# Mutating a minibinder against tRNA pseudouridine synthase B

The starting design is a 76-residue minibinder that rests two helices against its target, tRNA pseudouridine synthase B from Bacteroidota. All structures and binding outcomes here come from computation, with nothing measured.

Target sequence: MDFIAGEILYFNKPLTWTSFDLVNKFRYKLSRKLKVKKIKVGHAGTLDPLATGVMIVCTGRATKRIDEFQYQTKEYIATLKLGETTPSFDLEKEIDAVYPTEHITRELVEEVLKTFVGTIQQIPPVFSACKVEGKRAYELARKGEEVELKSKTLVIDELELLECDLPVIKIRVVCSKGTYIRALARDIGKALGSGAHLIGLERTRIGEVTLDMCMSPEEIDDFLEQNVVKIEEEK

Starting design: QLSKEEKKKILRNFLEGILAHQSPFAQQAERIAEFLLKKMGFSDEEIKKILEAMKKYPSDEEIPELLAAVERALKQ

Predicted starting complex, target first:
Amino acid sequence: MDFIAGEILYFNKPLTWTSFDLVNKFRYKLSRKLKVKKIKVGHAGTLDPLATGVMIVCTGRATKRIDEFQYQTKEYIATLKLGETTPSFDLEKEIDAVYPTEHITRELVEEVLKTFVGTIQQIPPVFSACKVEGKRAYELARKGEEVELKSKTLVIDELELLECDLPVIKIRVVCSKGTYIRALARDIGKALGSGAHLIGLERTRIGEVTLDMCMSPEEIDDFLEQNVVKIEEEK
Amino acid sequence: QLSKEEKKKILRNFLEGILAHQSPFAQQAERIAEFLLKKMGFSDEEIKKILEAMKKYPSDEEIPELLAAVERALKQ
Repeated sequence: MDFIAGEILYFNKPLTWTSFDLVNKFRYKLSRKLKVKKIKVGHAGTLDPLATGVMIVCTGRATKRIDEFQYQTKEYIATLKLGETTPSFDLEKEIDAVYPTEHITRELVEEVLKTFVGTIQQIPPVFSACKVEGKRAYELARKGEEVELKSKTLVIDELELLECDLPVIKIRVVCSKGTYIRALARDIGKALGSGAHLIGLERTRIGEVTLDMCMSPEEIDDFLEQNVVKIEEEK
Repeated sequence: QLSKEEKKKILRNFLEGILAHQSPFAQQAERIAEFLLKKMGFSDEEIKKILEAMKKYPSDEEIPELLAAVERALKQ
């Protein structure tokens, strides 16, 4: 392997880590192993701290290819809690409202999910990296400023009900770049005549890259020992 | 059985949600709404009133007017 010329690596991001935490940990360990002061390391698609799963990481000159991976189709397994919302539509924030669930049946869930397959409109979540007048939405929201986000056209290729233990559902989503699963959970909950937020999220695939191809952070040291050639000649 | 207050909450979120993500499909949203409202336990009479309001306010820019009209129609 030649990490300066560029490598493409697959990680399984653990819960509670930012995408940046994962990249920084790997960059630090790689730079020490290579005995270099700096090396480029970047990732090809952010995962929220409360999400897990596939992250594509590029080293060296391969970081110029990050955009290629960002445009690939993604697959997620999402667990939704129906009947309540949080401001972020995940567990990063506290519950802010409660809604009826007594009308919700498995059949209603299945039929509502069908309305999201294909081309849909989605307003990005307020705690997101999308830009409003040249500033990122999460920067405005953290300052307490009012943010008005425009809807975006997205494609949901597949949406499958995996488990239905009401008021909790688990779904499989295959979708385009720029789909926010937190916003999808919000919109599904609303279309059910209720509310929802994520209680679990796992990215299981980016293009052809699946979880079984990924290493965990605990495997980094052994990976580097096996794949970084030691310089034993004159120094 | 759903109470009047529960029906108001359900209907507000349902109409906002289905019309928002189906915005380019406003006519299809009406057919979908009929089907889904039946599954939510609304009566045929209630659904008729809701669909009449949706025809009167077909634009996603008219959602506040639609919700007000539906609330008035179901109050009777």

The binder's first helix runs from target Pro100 past Lys190 to Thr115 and Gln121, where binder His21 makes hydrogen bonds. The second helix lies along a target helix bearing Glu107, Leu108, Glu111 and Val112, and reaches target His103 in the adjoining loop. Each variant is compared with the working design, the best so far.

## Lysine 39 to aspartate

Binder Lys39, on the second helix, forms a salt bridge with target Glu107 and leans on Glu111. Introduced here, aspartate is a large setback for predicted binding.

No reliable pose emerges. A negative charge beside these glutamates probably turns attraction into repulsion.

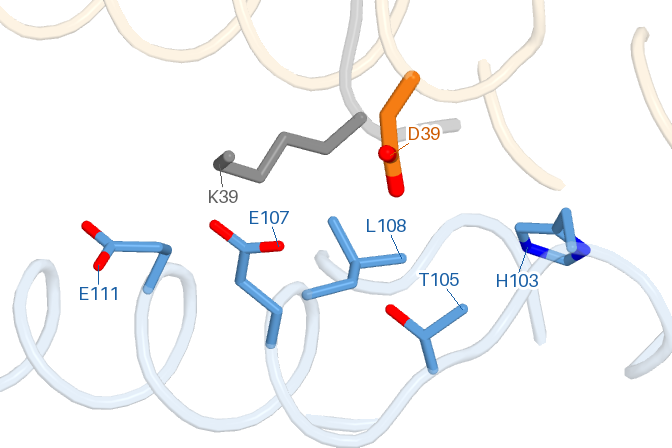
Lysine 39 to aspartate overlaid near target Glu107 and Glu111, with the old side chain gray, the new one orange and target residues blue. These views use one predicted model apiece and draw its polar contacts as dashes; the discussion ignores those that don't recur across predictions.

## Phenylalanine 14 to glutamate, glutamate 16 to tyrosine, isoleucine 18 to leucine

On the binder's first helix, Phe14 shares a backbone hydrogen bond with target Lys190, Glu16 pairs with that lysine's charge, and Ile18 touches target Thr115. The predicted effect of mutating all three is strongly unfavorable for binding.

The binder cannot be placed with confidence. Removing the salt bridge may contribute, but no single mutation can be blamed.

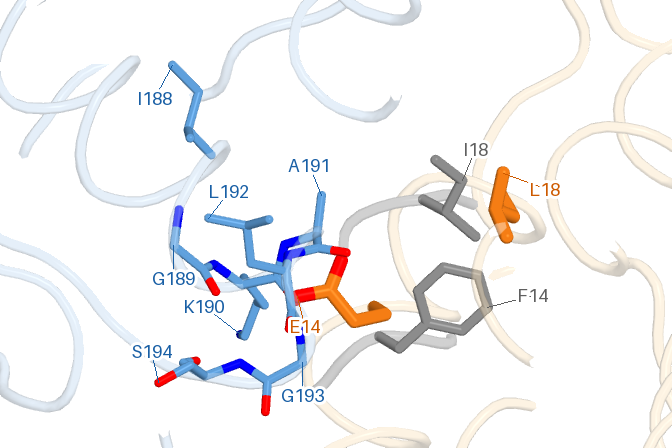
Phenylalanine 14 to glutamate and isoleucine 18 to leucine, overlaid near target Lys190 and Ala191.

## Lysine 39 to asparagine

A shorter, neutral amide replaces binder Lys39, the partner of target Glu107. This variant's modelled binding outperforms the working design, and the mutation is carried forward.

Asn39 rests against target His103 and hydrogen-bonds to its backbone and to Thr105. Elsewhere, binder Arg31 gains a salt bridge with target Glu111, while some packing shifts or disappears. The new bonds apparently outweigh the losses.

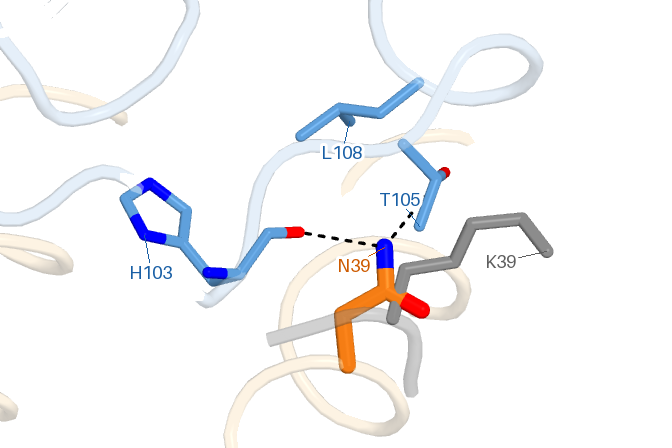
Lysine 39 to asparagine, overlaid near target His103 and Thr105.

## Glutamine 28 to arginine, isoleucine 32 to alanine, asparagine 39 to aspartate

Along the binder's second helix, Gln28 grazes target Thr115, Ile32 lies against target Glu111 and Val112, and Asn39 bonds to target His103 and Thr105. Together, these mutations are a major setback for computed binding.

The binder adopts another pose, with Arg28 by target Glu92, Ala32 on target Leu91 and Asp39 paired with target Lys170. Aspartate's earlier result makes it a suspect, though the effects are not separated here.

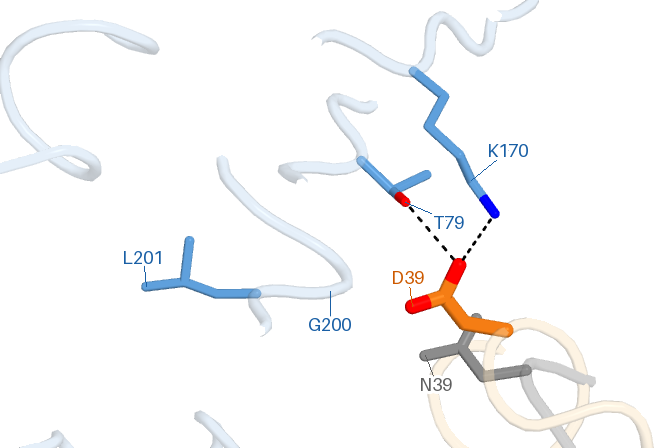
Asparagine 39 to aspartate, overlaid near target Thr79 and Lys170.

## Phenylalanine 14 to methionine

In the working design, binder Phe14 only brushes target Lys190, Ala191 and Gly193. The expected effect of methionine is strongly unfavorable for binding.

No dependable pose is found, which such light contacts do not explain. The ring may help support the binder's own fold.

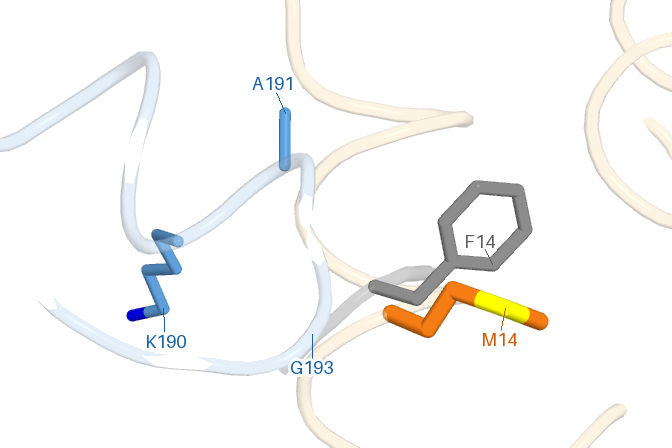
Phenylalanine 14 to methionine, overlaid near target Lys190, Ala191 and Gly193.

## Asparagine 13 to arginine

Binder Asn13, on the first helix, touches target Lys190 and Gly193 and hydrogen-bonds to the Ser194 backbone. The arginine variant underperforms the working design in predicted binding.

Arg13 keeps those contacts and adds a hydrogen bond to target Tyr99, but binder His21 loses its bond to the target Thr115 backbone. Accommodating the longer side chain may disturb the helix farther along.

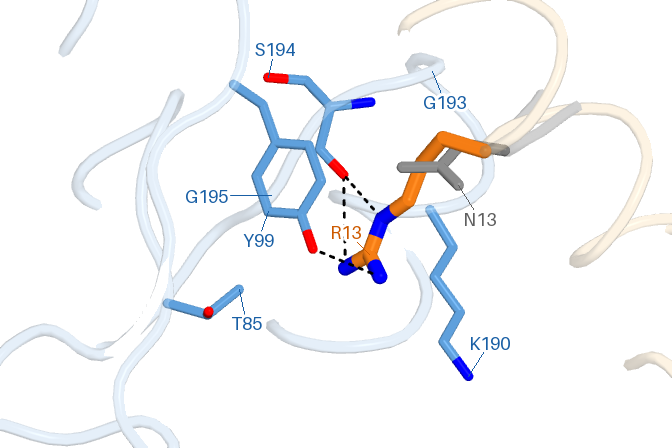
Asparagine 13 to arginine, with target Tyr99, Lys190 and Ser194.

## Glycine 17 to glutamate, histidine 21 to isoleucine, serine 23 to alanine

Binder Gly17 skims target Lys190 and Ala191, while binder His21 hydrogen-bonds to target Thr115 and nestles against Phe116 and Ile120. Ser23, in the binder's loop, has no steady partner. This combination is a large setback for modelled binding.

Ile21 retains some packing but loses the hydrogen bonds, and Glu17 lands near the like-charged target Asp187. Either change could account for the loss.

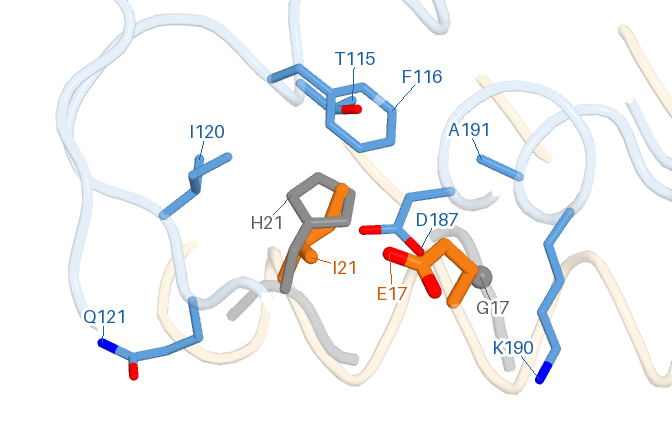
Histidine 21 to isoleucine and glycine 17 to glutamate, with target Thr115, Phe116 and Asp187.

## Leucine 2 to phenylalanine, isoleucine 32 to alanine, phenylalanine 35 to valine

Leu2, in the binder's opening loop, touches target Glu102. Binder Ile32 and Phe35 both meet target Glu111, and Ile32 also meets target Val112. The predicted effect is strongly favorable for binding, and all three mutations join the working design.

Phe2 reaches target His103 as well as Glu102, Ala32 keeps isoleucine's partners, and Val35 settles against target Glu107 and Leu108. Smaller side chains may let the helices fit more closely, although the gain belongs to the set.

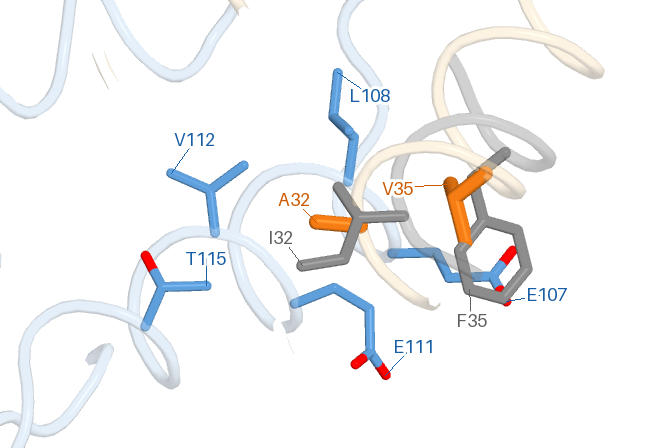
Isoleucine 32 to alanine and phenylalanine 35 to valine, with target Glu107, Leu108, Glu111 and Val112.

## Glutamine 28 to arginine

Binder Gln28 now rests on target Lys114 and Thr115. The arginine variant's computed binding parallels that of the working design, so glutamine stays.

Arg28 hydrogen-bonds to the backbones of target Lys114 and Val117. The cost of immobilizing a long side chain may cancel that gain.

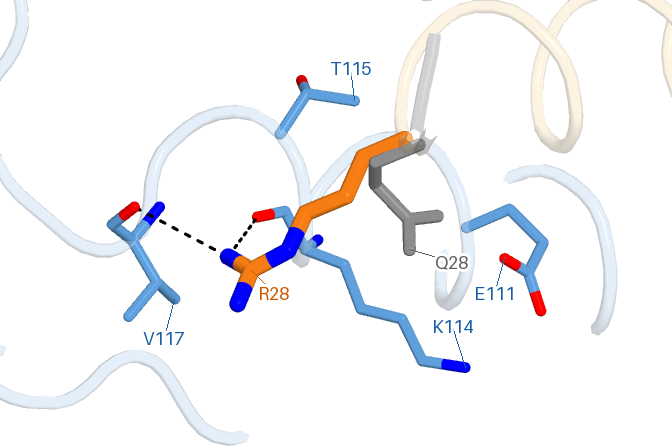
Glutamine 28 to arginine, with target Lys114, Thr115 and Val117.

## Glutamine 22 to aspartate

Gln22, in the loop after the binder's first helix, lies against target Thr115. Introduced here, aspartate is a setback for predicted binding.

Asp22 forms salt bridges with target Arg186 and Lys190, but binder His21 loses its backbone hydrogen bond with target Gln121. The new attraction seems to pull the loop from a better position.

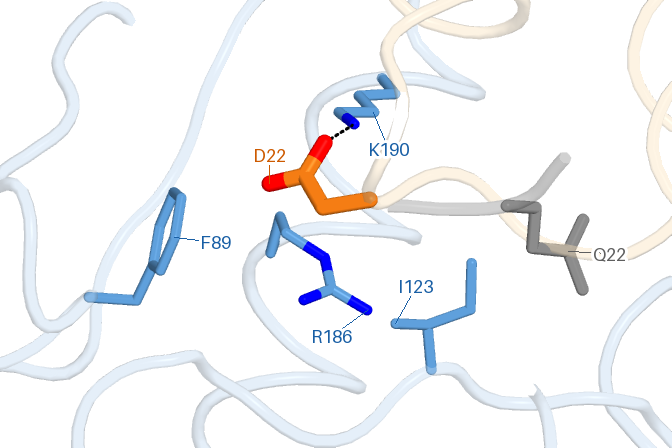
Glutamine 22 to aspartate, overlaid near target Arg186 and Lys190.

## Phenylalanine 14 to tryptophan

Binder Phe14 at this stage shares a backbone hydrogen bond with target Lys190. The modelled effect of tryptophan is unfavorable for binding.

Trp14 keeps that bond and adds contact with target Ala191, so the contacts leave the decline unexplained. The larger ring may fit the binder's own structure less well.

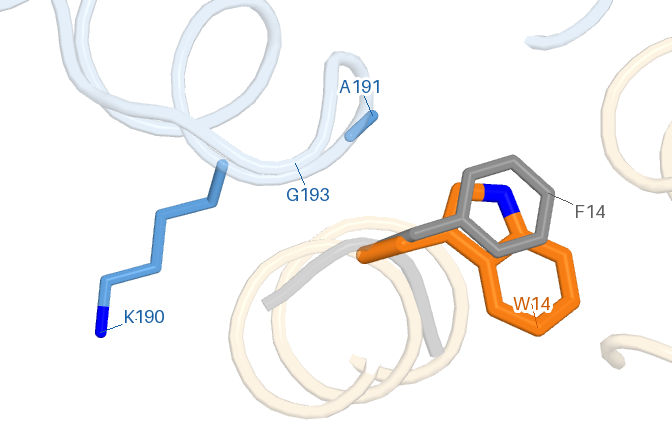
Phenylalanine 14 to tryptophan, with target Lys190, Ala191 and Gly193.

## Alanine 32 to asparagine

Binder Ala32 sits against target Glu111 and Val112. In predicted binding, the asparagine variant falls far below the working design.

The binder has no convincing placement. An amide is probably costly to bury between these helices without hydrogen-bond partners.

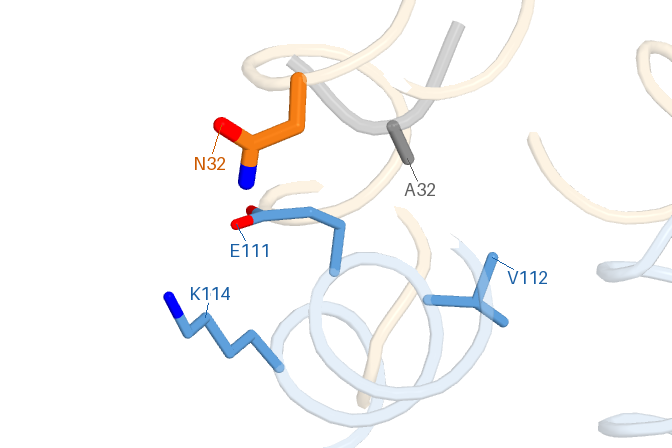
Alanine 32 to asparagine, overlaid near target Glu111 and Val112.

## Alanine 32 to histidine

A polar ring replaces the binder's methyl group facing target Glu111 and Val112. This mutation is a severe setback for expected binding.

The pose shifts, leaving His32 on target Leu91 and stripping contacts from binder Ile10, Phe14 and Ile18. Since isoleucine could occupy this site, polarity and shape likely matter alongside size.

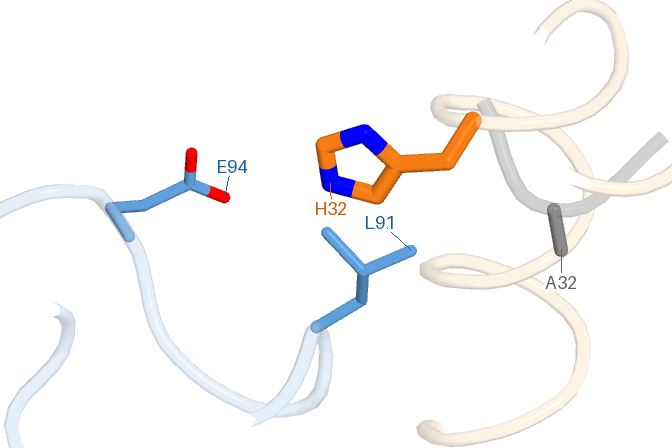
Alanine 32 to histidine, overlaid near target Leu91 and Glu94.

## Alanine 20 to serine

Ala20, late in the binder's first helix, makes only glancing contact with target Gln121. The computed effect of serine is neutral for binding, and alanine stays.

Ser20 is just as peripheral, so its hydroxyl presumably has little to engage.

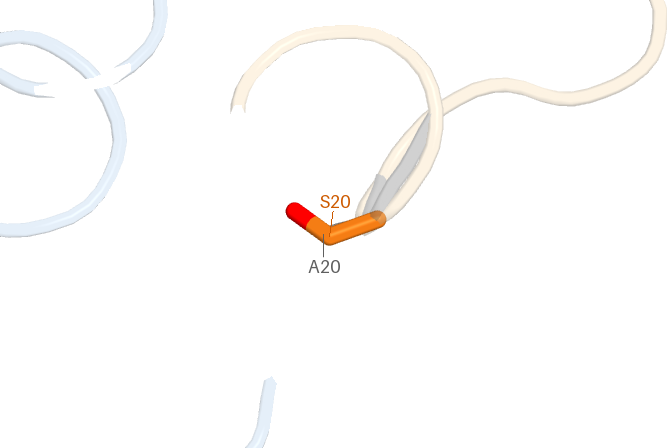
Alanine 20 to serine, with no target residue near enough to draw.

## Methionine 40 to leucine

Binder Met40, on the second helix, scarcely reaches target His103. The leucine variant's predicted binding outperforms the working design, and the mutation is kept.

Leu40 makes fuller contact with target His103, although binder Phe14 loses its backbone bond to target Lys190. A branched, less flexible side chain may sit more firmly against the histidine.

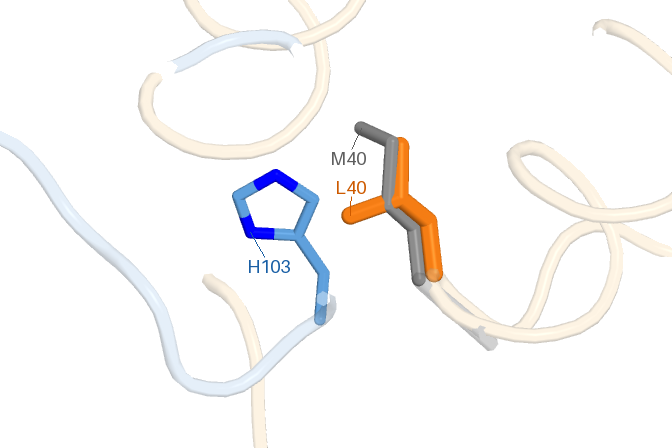
Methionine 40 to leucine, with target His103.

## Asparagine 39 to aspartate

Binder Asn39 hydrogen-bonds to target Thr105 and the His103 backbone. Introduced on its own, aspartate is a large setback for modelled binding.

Asp39 hardly meets either residue, and binder Gln28 loses its bond to the target Glu111 backbone. Aspartate has nearly asparagine's shape, so the likely causes are the missing hydrogen-bond donor and a negative charge near an acidic surface.

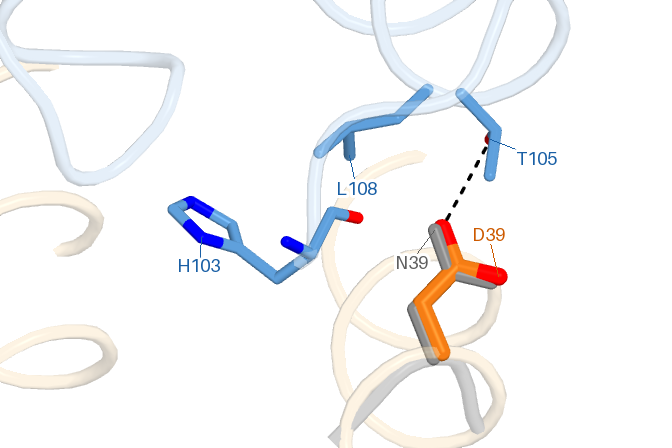
Asparagine 39 to aspartate, with target His103, Thr105 and Leu108.

## The resulting design and what the target wants

The best design carries leucine 2 to phenylalanine, isoleucine 32 to alanine, phenylalanine 35 to valine, lysine 39 to asparagine and methionine 40 to leucine. Its interface is confidently modelled, and its predicted binding is far better than the starting design's.

Final sequence: QFSKEEKKKILRNFLEGILAHQSPFAQQAERAAEVLLKNLGFSDEEIKKILEAMKKYPSDEEIPELLAAVERALKQ

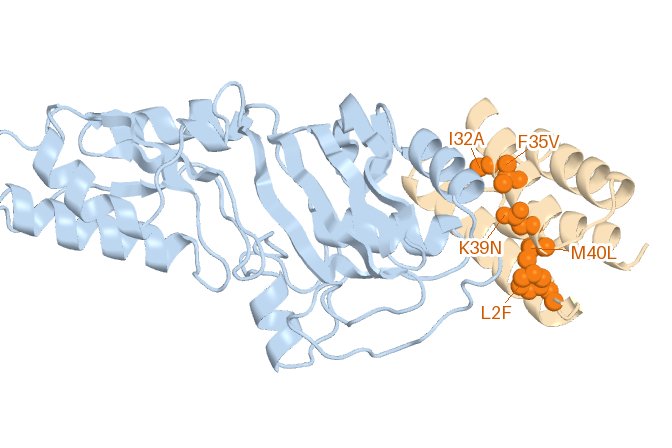
The whole final complex, with the target pale blue, the binder pale orange and side chains that differ from the start as orange spheres.

Against the target helix spanning Glu107 to Val112, the predictions favor compact nonpolar side chains at binder positions 32 and 35, though their benefit is seen only together with Phe2. Around target His103 and Thr105, they favor a neutral amide at binder position 39, with hydrophobic packing on the histidine from binder Phe2, Ile10, Leu36 and Leu40.

On the binder's first helix, they favor keeping phenylalanine at 14 and preserving the hydrogen bonds from His21 to target Thr115 and Gln121. Binder Glu16 retains its salt bridge with target Lys190, but its contribution is never isolated.

The predictions disfavor aspartate at binder position 39 and larger polar residues at 32. They also disfavor arginine at 13 and aspartate at 22, whose new contacts come with lost hydrogen bonding at binder His21.